# Redesigning a minibinder for an Aeromicrobium DUF6318 protein

The target is a DUF6318 domain-containing protein from Aeromicrobium.

Target sequence: MRPDDTARGTDSSFARRRGGLGVAAVLLAVSLAACSDGEGSDLPEASAESTPVQEQDWEWSATEVPPAPDSMEDSEQSAEEFAQYAMELIFYAYATGDAGPVLDIADESTCEGCASLQRFASAESKKLQIAGSEPTFTFTDLQVNDDVYYNFSVAMDIPEGQRVNSADPEDVQPLPAADGVPASLNLQWTGEEWLLLNFDLGE

Starting minibinder, 77 residues: MFRKIFDKLKDKEFKTKEEFLEEFKRVVKEENPDAPISKKMVEAMREFLKVSPDGDFNPDPPFLLFWFLAIYSKINQ

Backbone model:
């Protein structure tokens, strides 16, 4: 029953994110961890253990497929809503190894980013999961060509997080924060819907 | 840039963080032969690699993605 709460589960990923807004703010304020950062601390941080341990309570990221926009029309506002959705699907694919949703909105004949993402997804173990590292996107520029090609410049802000392995709880790796990372996103209005023509990260 | 670098690194295993750093630099140079690898990029990689666990260093796809993006953000700020 895809439009119900299971599909809602995918839609509800944004509700979880909205609830996570408070958590994200708390995580930023958790530079509090700085206060336990080995100064005047109990034994483990100030004495025998030379490496500080940061204890983070990360929320799982990319747990459900992001929901599509409610409607589409040939406008800059709708283009940006779709651009947000496309970026979320791209991150979902990188985080989970499931490129299907982003491929469903793409023109595979033009999207070199999509081809690379499929290779990434094929290489990713299904046992790996991401906690934290939930990006936010700022659309910093838009160029519209021939009335149908909408080309966005995007800035991505990615908080720190971790990659965990469901088959091996000790196999945990930290993921660093990244601020202001550029990306580009090329969309086409087809007359009825938006189509992802290409994307690039780090450009 | 990320997709080309990923394709060249995704199947490699490294004994040390230094081996990874050297191979990463080599691949970036290959993909950008007209641009030198900046000292900022090398320094950023070393700083981020300091927080990685000791031992065998086998970067998986999420590691490669997020570490690339973090290094790239340092270079472009």
């Amino acid at each position: 029953m895809r439009p119900d709460d299971t599909a809602r589960g995918t839609d509800s990923s944004f509700a979880r994110r909205r609830g996570g807004l408070g958590v994200a703010a708390v995580l930023l304020a958790v530079s509090l961890a700085a206060c336990s950062d080995g100064e005047g601390s109990d034994l483990p941080e100030a004495s025998a253990e030379s490496t500080p341990v940061q204890e983070q309570d990360w929320e799982w990221s990319a747990t459900e497929v992001p929901p599509a926009p409610d409607s589409m029309e040939d406008s800059e506002q709708s283009a940006e809503e779709f651009a947000q959705y496309a970026m979320e699907l791209i991150f979902y694919a990188y985080a989970t190894g499931d490129a299907g949703p982003v491929l469903d909105i793409a023109d595979e004949s033009t999207c070199e980013g999509c081809a690379s993402l499929q290779r990434f997804a094929s290489a990713e173990s299904k046992k790996l999961q991401i906690a934290g590292s939930e990006p936010t996107f700022t659309f910093t520029d838009l160029q519209v060509n021939d009335d149908v090609y909408y080309n966005f410049s995007v800035a991505m802000d990615i908080p720190e997080g971790q990659r965990v392995n469901s088959a091996d709880p000790e196999d945990v790796q930290p993921l660093p924060a990244a601020d202001g990372v550029p990306a580009s996103l090329n969309l086409q209005w087809t007359g009825e819907e938006w189509l992802l023509l290409n994307f690039d990260l780090g450009e | 840039m990320f997709r080309k670098i990923f394709d060249k690194l995704k199947d490699k295993e490294f004994k040390t963080k230094e081996e990874f750093l050297e191979e990463f630099k080599r691949v970036v140079k290959e993909e950008n032969p007209d641009a030198p690898i900046s000292k900022k990029m090398v320094e950023a990689m070393r700083e981020f690699l300091k927080v990685s666990p000791d031992g065998d260093f086998n970067p998986d796809p999420p590691f490669l993605l997020f570490w690339f993006l973090a290094i790239y953000s340092k270079i472009n700020q």

Every structure and binding outcome here is predicted by computation rather than measured.

## Design 1: proline 59 to tyrosine, leucine 65 to phenylalanine

With tyrosine at loop position 59 and phenylalanine at position 65 in the binder's fourth helix, predicted binding is weaker. Leu65 rests against the target's Tyr94 and Phe120. The larger ring keeps Tyr94 but trades Phe120 for Leu201, and the binder shifts, pulling its Phe2 off both aromatics. Position 59 has no lasting contact either way, though it could share the blame. The starting design remains the incumbent, the best so far.

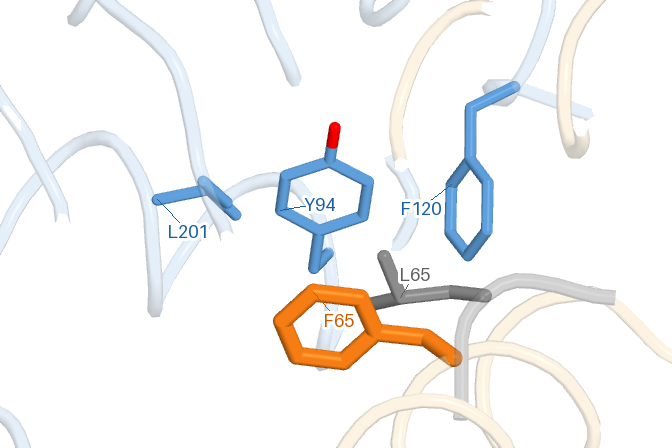
Leucine 65 to phenylalanine, with the old side chain in gray, the new one in orange, and target residues Tyr94, Phe120 and Leu201 in blue. Each close-up shows one of several predicted models, with close polar atoms joined by dashes; the text goes by what most predictions agree on, which may be fewer bonds.

## Design 2: phenylalanine 2 to leucine

Leucine at position 2, in the first helix, is predicted to destabilize the complex. Phe2 lies against the target's Tyr94 and Phe120, whereas leucine only grazes Gly202. The binder's Pro61 and Pro62 also lose contacts as it moves. In this setting, the smaller side chain apparently cannot reach the aromatic patch.

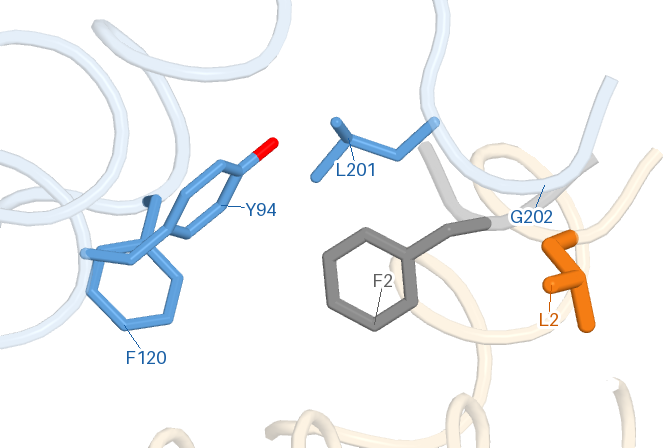
Phenylalanine 2 to leucine, beside target residues Tyr94, Phe120, Leu201 and Gly202.

## Design 3: leucine 69 to phenylalanine, alanine 70 to serine

Putting phenylalanine at 69 and serine at 70, both in the fourth helix, leaves predicted binding about the same. Leu69 touches the target's Val181, and the ring also reaches Met156, Ile158 and Leu201. Ser70 stays against the target's Pro176 and adds a hydrogen bond to the Ala177 backbone. Meanwhile, the binder's Pro62 slips off the target's Glu124. The extra contacts bring no clear benefit, and neither change is kept.

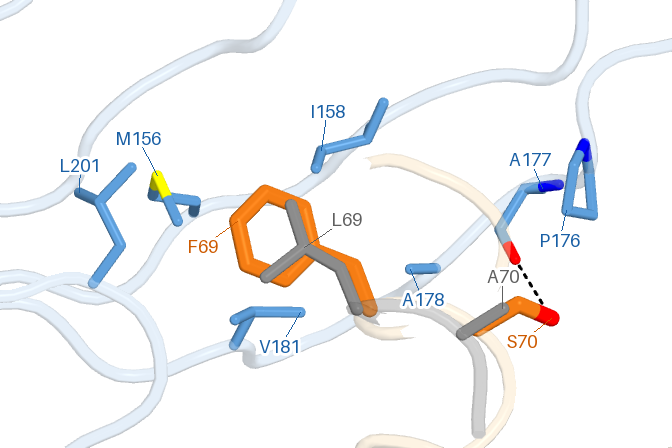
Leucine 69 to phenylalanine and alanine 70 to serine, among target residues including Met156, Ile158, Pro176, Ala177 and Val181.

## Design 4: arginine 3 to serine

With serine at position 3 of the first helix, the modelled interface improves. Arg3 forms salt bridges with the target's Glu112 and Asp200, while serine merely brushes Ser116. However, the binder resettles so that its first two residues make backbone hydrogen bonds to the target strand at Asp200 and Leu201. That pairing may outweigh the lost charge attraction. This design becomes the incumbent.

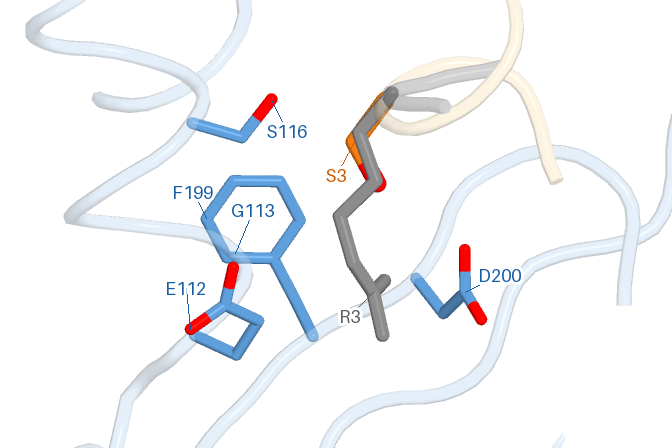
Arginine 3 to serine, near target residues Glu112, Ser116 and Asp200.

## Design 5: valine 51 to threonine, proline 62 to arginine

Carrying threonine at 51 in the third helix and arginine at 62 in the fourth, this design is expected to be a much weaker binder. Position 51 stays marginal to the interface. Pro62 sits on the target's Leu128, but arginine reaches instead for the backbone of Ala95, Thr96 and Ser125. The binder shifts and its Met1 loses the strand pairing, possibly the price of accommodating arginine.

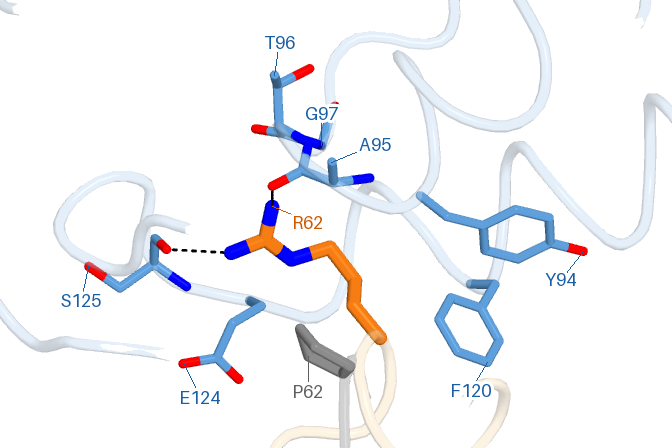
Proline 62 to arginine, with target residues including Ala95, Thr96, Glu124 and Ser125.

## Design 6: phenylalanine 2 to methionine, aspartate 54 to asparagine

Methionine at 2 and asparagine at loop position 54 make predicted binding far weaker. No reliable bound arrangement emerges, so there are no new contacts to read. Losing the ring that touches the target's Tyr94 and Phe120 may matter, but so may removing the charge of Asp54, even though it has no stable target contact.

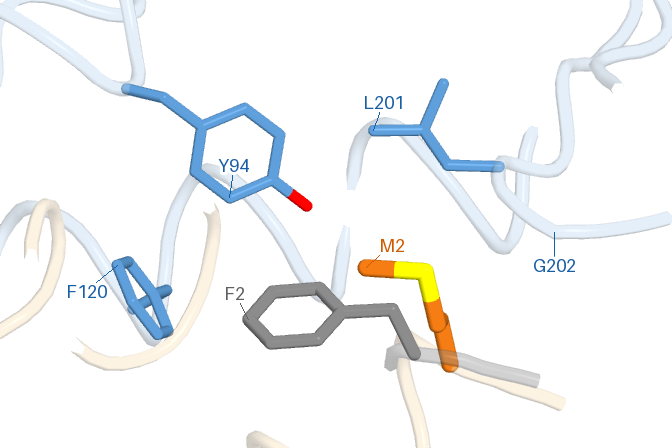
Phenylalanine 2 to methionine, beside target residues Tyr94, Phe120, Leu201 and Gly202.

## Design 7: phenylalanine 2 to glycine, proline 53 to asparagine, phenylalanine 66 to histidine, tyrosine 72 to phenylalanine

These changes, spanning the first helix, a loop and the fourth helix, are predicted to destabilize the complex severely. The binder cannot be placed with confidence. Glycine removes the Phe2 ring, histidine brings polarity to a site facing the target's Phe91, Ile158 and Leu175, and Phe72 lacks the hydroxyl for bonding to the target's Gly202 backbone. Pro53 has no regular partner. No single cause can be isolated.

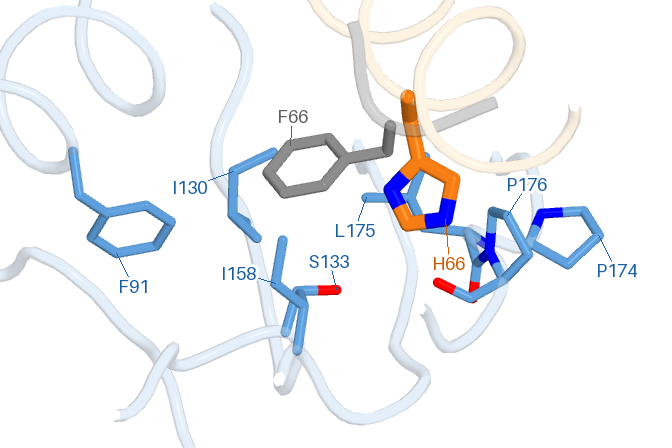
Phenylalanine 66 to histidine, laid onto the earlier design's pose near target residues Phe91, Ser133, Ile158 and Leu175.

## Design 8: proline 62 to lysine, phenylalanine 66 to tyrosine

With lysine at 62 and tyrosine at 66 in the fourth helix, predicted binding is much stronger. Where proline touches only the target's Leu128, lysine also lies along Ile130 and Arg163, hydrogen-bonds to the backbone of Tyr94 and Ala95, and forms a salt bridge with Glu124. Its hydrocarbon stem and charged tip seem well matched to this mixed surface.

Tyr66 keeps the target's Ser133, Ile158 and Leu175, while Phe91 now meets the binder's Leu69 instead. The credit cannot be divided, and both changes join Ser3 in the new incumbent.

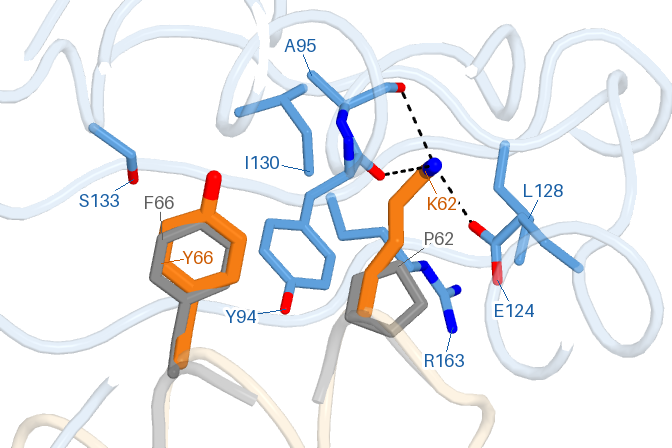
Proline 62 to lysine and phenylalanine 66 to tyrosine, with target residues including Tyr94, Ala95, Glu124, Leu128 and Ser133.

## Design 9: glutamate 47 to tyrosine, proline 61 to leucine, lysine 62 to tyrosine, tryptophan 67 to isoleucine

The modelled interface deteriorates sharply with these changes to the third and fourth helices, leaving no trustworthy pose. Tyrosine cannot reproduce lysine's salt bridge to the target's Glu124. The packing of Pro61 against the target's Phe120, and of Trp67 against its Pro176, may also suffer. Glu47 makes no persistent contact, but any of the changes could contribute.

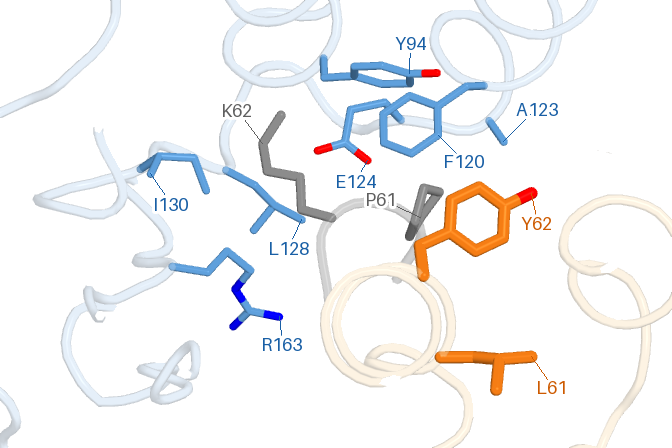
Lysine 62 to tyrosine and proline 61 to leucine, overlaid on the earlier pose near target residues Phe120, Glu124 and Leu128.

## Design 10: phenylalanine 63 to tyrosine

Tyrosine at 63, in the fourth helix, gives far weaker predicted binding. Either ring touches the target's Gln173, so the local contacts do not explain it. The binder does move, separating its Phe2 from the target's Tyr94 and breaking the hydrogen bond from its Ser3 to the target's Ser116. The added hydroxyl may act through that displacement.

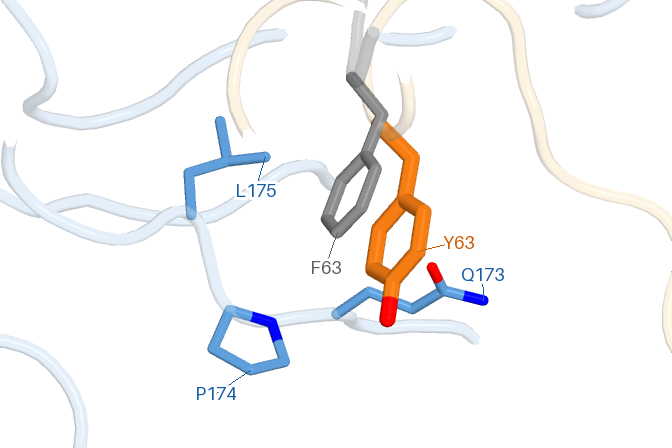
Phenylalanine 63 to tyrosine, next to target residues Gln173, Pro174 and Leu175.

## Design 11: serine 3 to arginine

Restoring arginine at position 3 is predicted to destabilize the complex greatly. Salt bridges to the target's Glu112 and Asp200 return, but the hydrogen bond to Ser116 disappears, and the binder's Leu69 shifts off the target's Ile158. As in design 4, serine seems to let this version of the binder sit better overall.

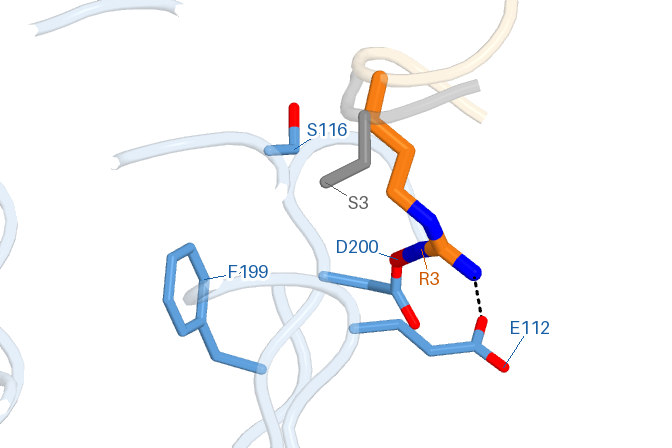
Serine 3 to arginine, with target residues Glu112, Ser116, Phe199 and Asp200.

## Design 12: serine 3 to arginine, lysine 10 to isoleucine

Combining arginine at 3 with isoleucine at 10, farther along the first helix, yields a design expected to be a weaker binder. Arg3 regains its salt bridges while the binder's Met1 loses its strand pairing. Unlike Lys10, which has no settled contact, isoleucine nestles against the target's Arg119, Phe120 and Ala123. That may be why the setback is smaller than with arginine alone.

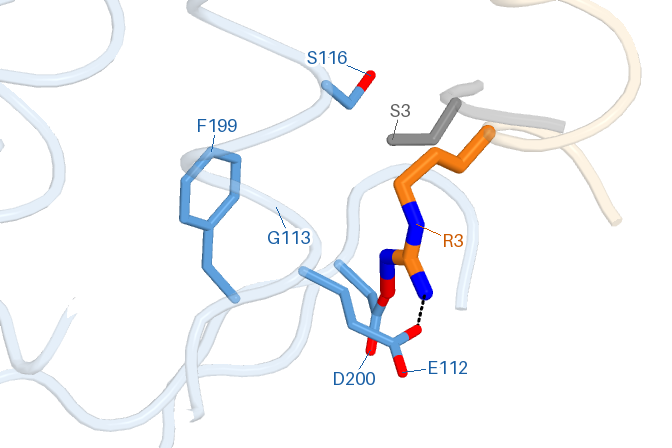
Serine 3 to arginine, near target residues Glu112, Gly113, Ser116 and Asp200.

## Design 13: lysine 62 to arginine

With arginine at 62, the modelled interface deteriorates badly. The charge is unchanged, but the broad, flat tip bonds to the target backbone at Thr96 and Ser125 as well as Tyr94 and Ala95. It gives up the Glu124 salt bridge and the packing against Leu128 and Ile130. The binder's Met1 loses its strand pairing, echoing design 5. Shape appears to matter here as well as charge.

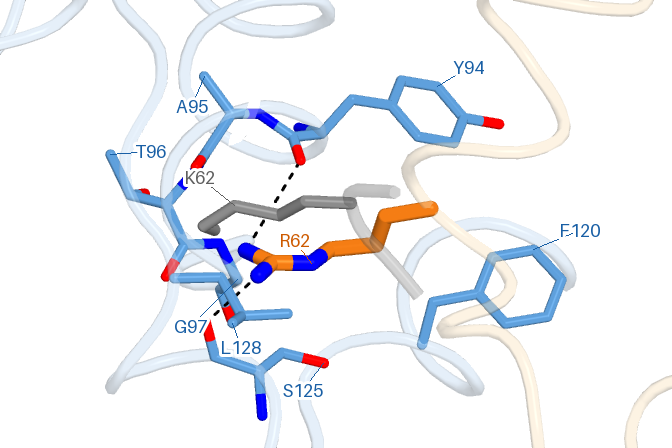
Lysine 62 to arginine, among target residues including Tyr94, Ala95, Thr96, Ser125 and Leu128.

## Design 14: glutamate 47 to leucine

Predicted binding is much weaker with leucine at 47, in the third helix, and no dependable pose is found. Glu47 has no steady partner on the target, so contacts offer no explanation. The glutamate might instead support the binder's own structure.

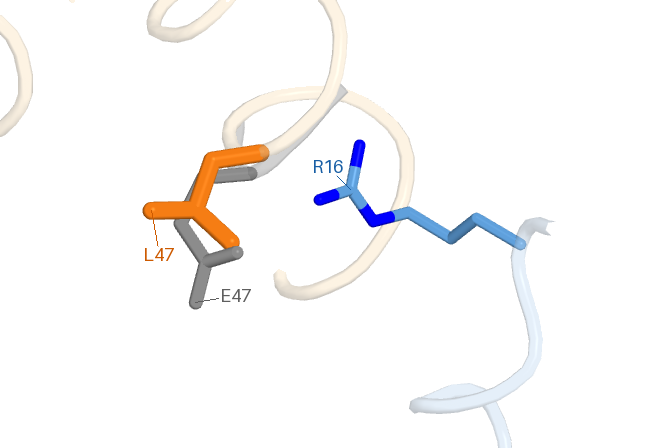
Glutamate 47 to leucine, superimposed on the earlier pose with target residue Arg16.

## Design 15: serine 3 to valine

The design with valine at 3 is expected to be a far weaker binder. Valine still touches the target's Ser116, but its side chain cannot hydrogen-bond as serine's does. With the pose essentially unchanged, that lost bond is a plausible cause, perhaps compounded by valine's modest preference for helices.

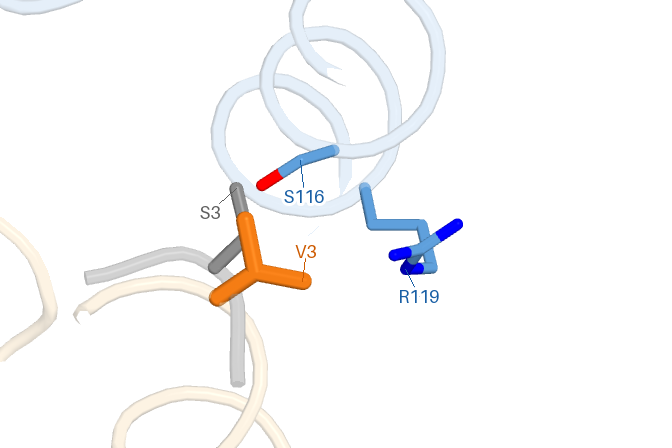
Serine 3 to valine, beside target residues Ser116 and Arg119.

## Design 16: phenylalanine 2 to methionine, serine 3 to arginine, tryptophan 67 to leucine, tyrosine 72 to methionine

Made together in the first and fourth helices of design 8, these changes are predicted to stabilize the complex. Met2 leans on the target's Leu201 instead of Tyr94 and Phe120, and Arg3 recovers its salt bridges. Leu67 only skims the target's Pro176, where tryptophan rests against it, and Met72 retains contact with the target's Gly202.

As the binder repositions, its Met1 swaps the strand pairing for a hydrogen bond to the target's Glu203. Its Asp7 bonds to the target's Ser116, and its Lys62 reaches the target's Phe120. Met2 and Arg3 both appear in earlier setbacks, so their value probably depends on the surrounding sequence. All four changes enter the incumbent, with none individually credited.

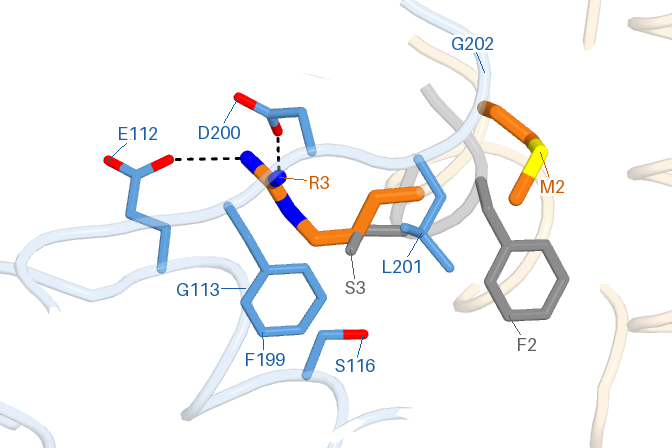
Serine 3 to arginine and phenylalanine 2 to methionine, with target residues including Glu112, Ser116, Asp200 and Leu201.

## Design 17: proline 59 to asparagine

Asparagine at 59, in the loop before the fourth helix, makes predicted binding far weaker. Neither residue holds a target contact, yet the binder shifts and its Phe63 leaves the target's Leu175. Proline's rigidity may help position the helix, which would also fit design 1.

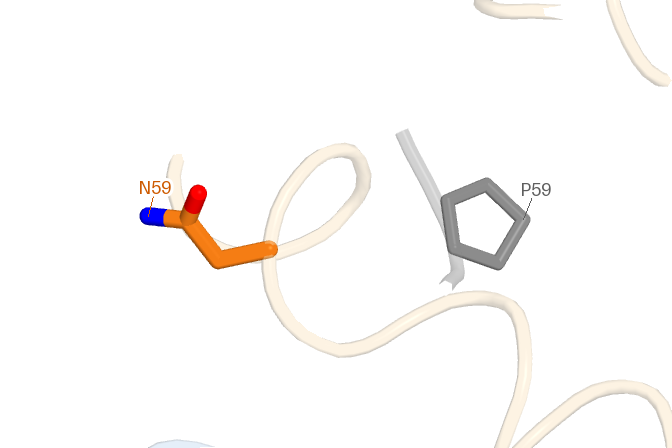
Proline 59 to asparagine, with the old binder laid onto the new pose and no target residue close enough to draw.

## The overall best design

Design 16 finishes on top and is expected to be a much stronger binder than the start. It carries phenylalanine 2 to methionine, proline 62 to lysine, phenylalanine 66 to tyrosine, tryptophan 67 to leucine and tyrosine 72 to methionine, with position 3 back at arginine. Its interface is predicted with confidence.

Final sequence: MMRKIFDKLKDKEFKTKEEFLEEFKRVVKEENPDAPISKKMVEAMREFLKVSPDGDFNPDPKFLLYLFLAIMSKINQ

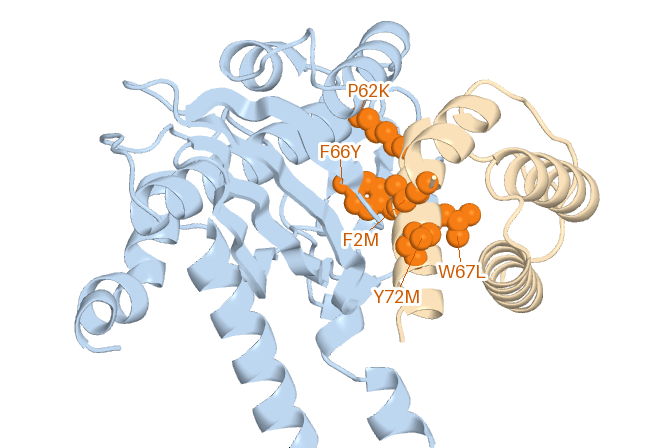
The whole final complex, with the target pale blue, the binder pale orange, and side chains that differ from the start as orange spheres.

## What this target wants

The predictions favor a largely hydrophobic face on the binder's fourth helix. Phe63, Leu65, Tyr66 and Leu69 together cover the target's Phe91, Tyr94, Ile158 and Leu175. At position 62 they favor lysine, introduced alongside Tyr66, which combines packing against the target's Leu128 and Ile130 with hydrogen bonds to its backbone. The binder's Phe6 covers the target's Phe120, while Asp7 and Asp60 pair with the target's Arg119 and Arg163.

At the binder's N-terminus, the preferences come as combinations: Phe2 with a small, hydrogen-bonding Ser3, or, better still, Met2 with a salt-bridging Arg3 in the company of Leu67 and Met72.

In the settings tried, the predictions disfavor leucine at 2, valine at 3, arginine at 62 and tyrosine at 63. They also favor keeping Glu47 and Pro59, even though neither steadily touches the target.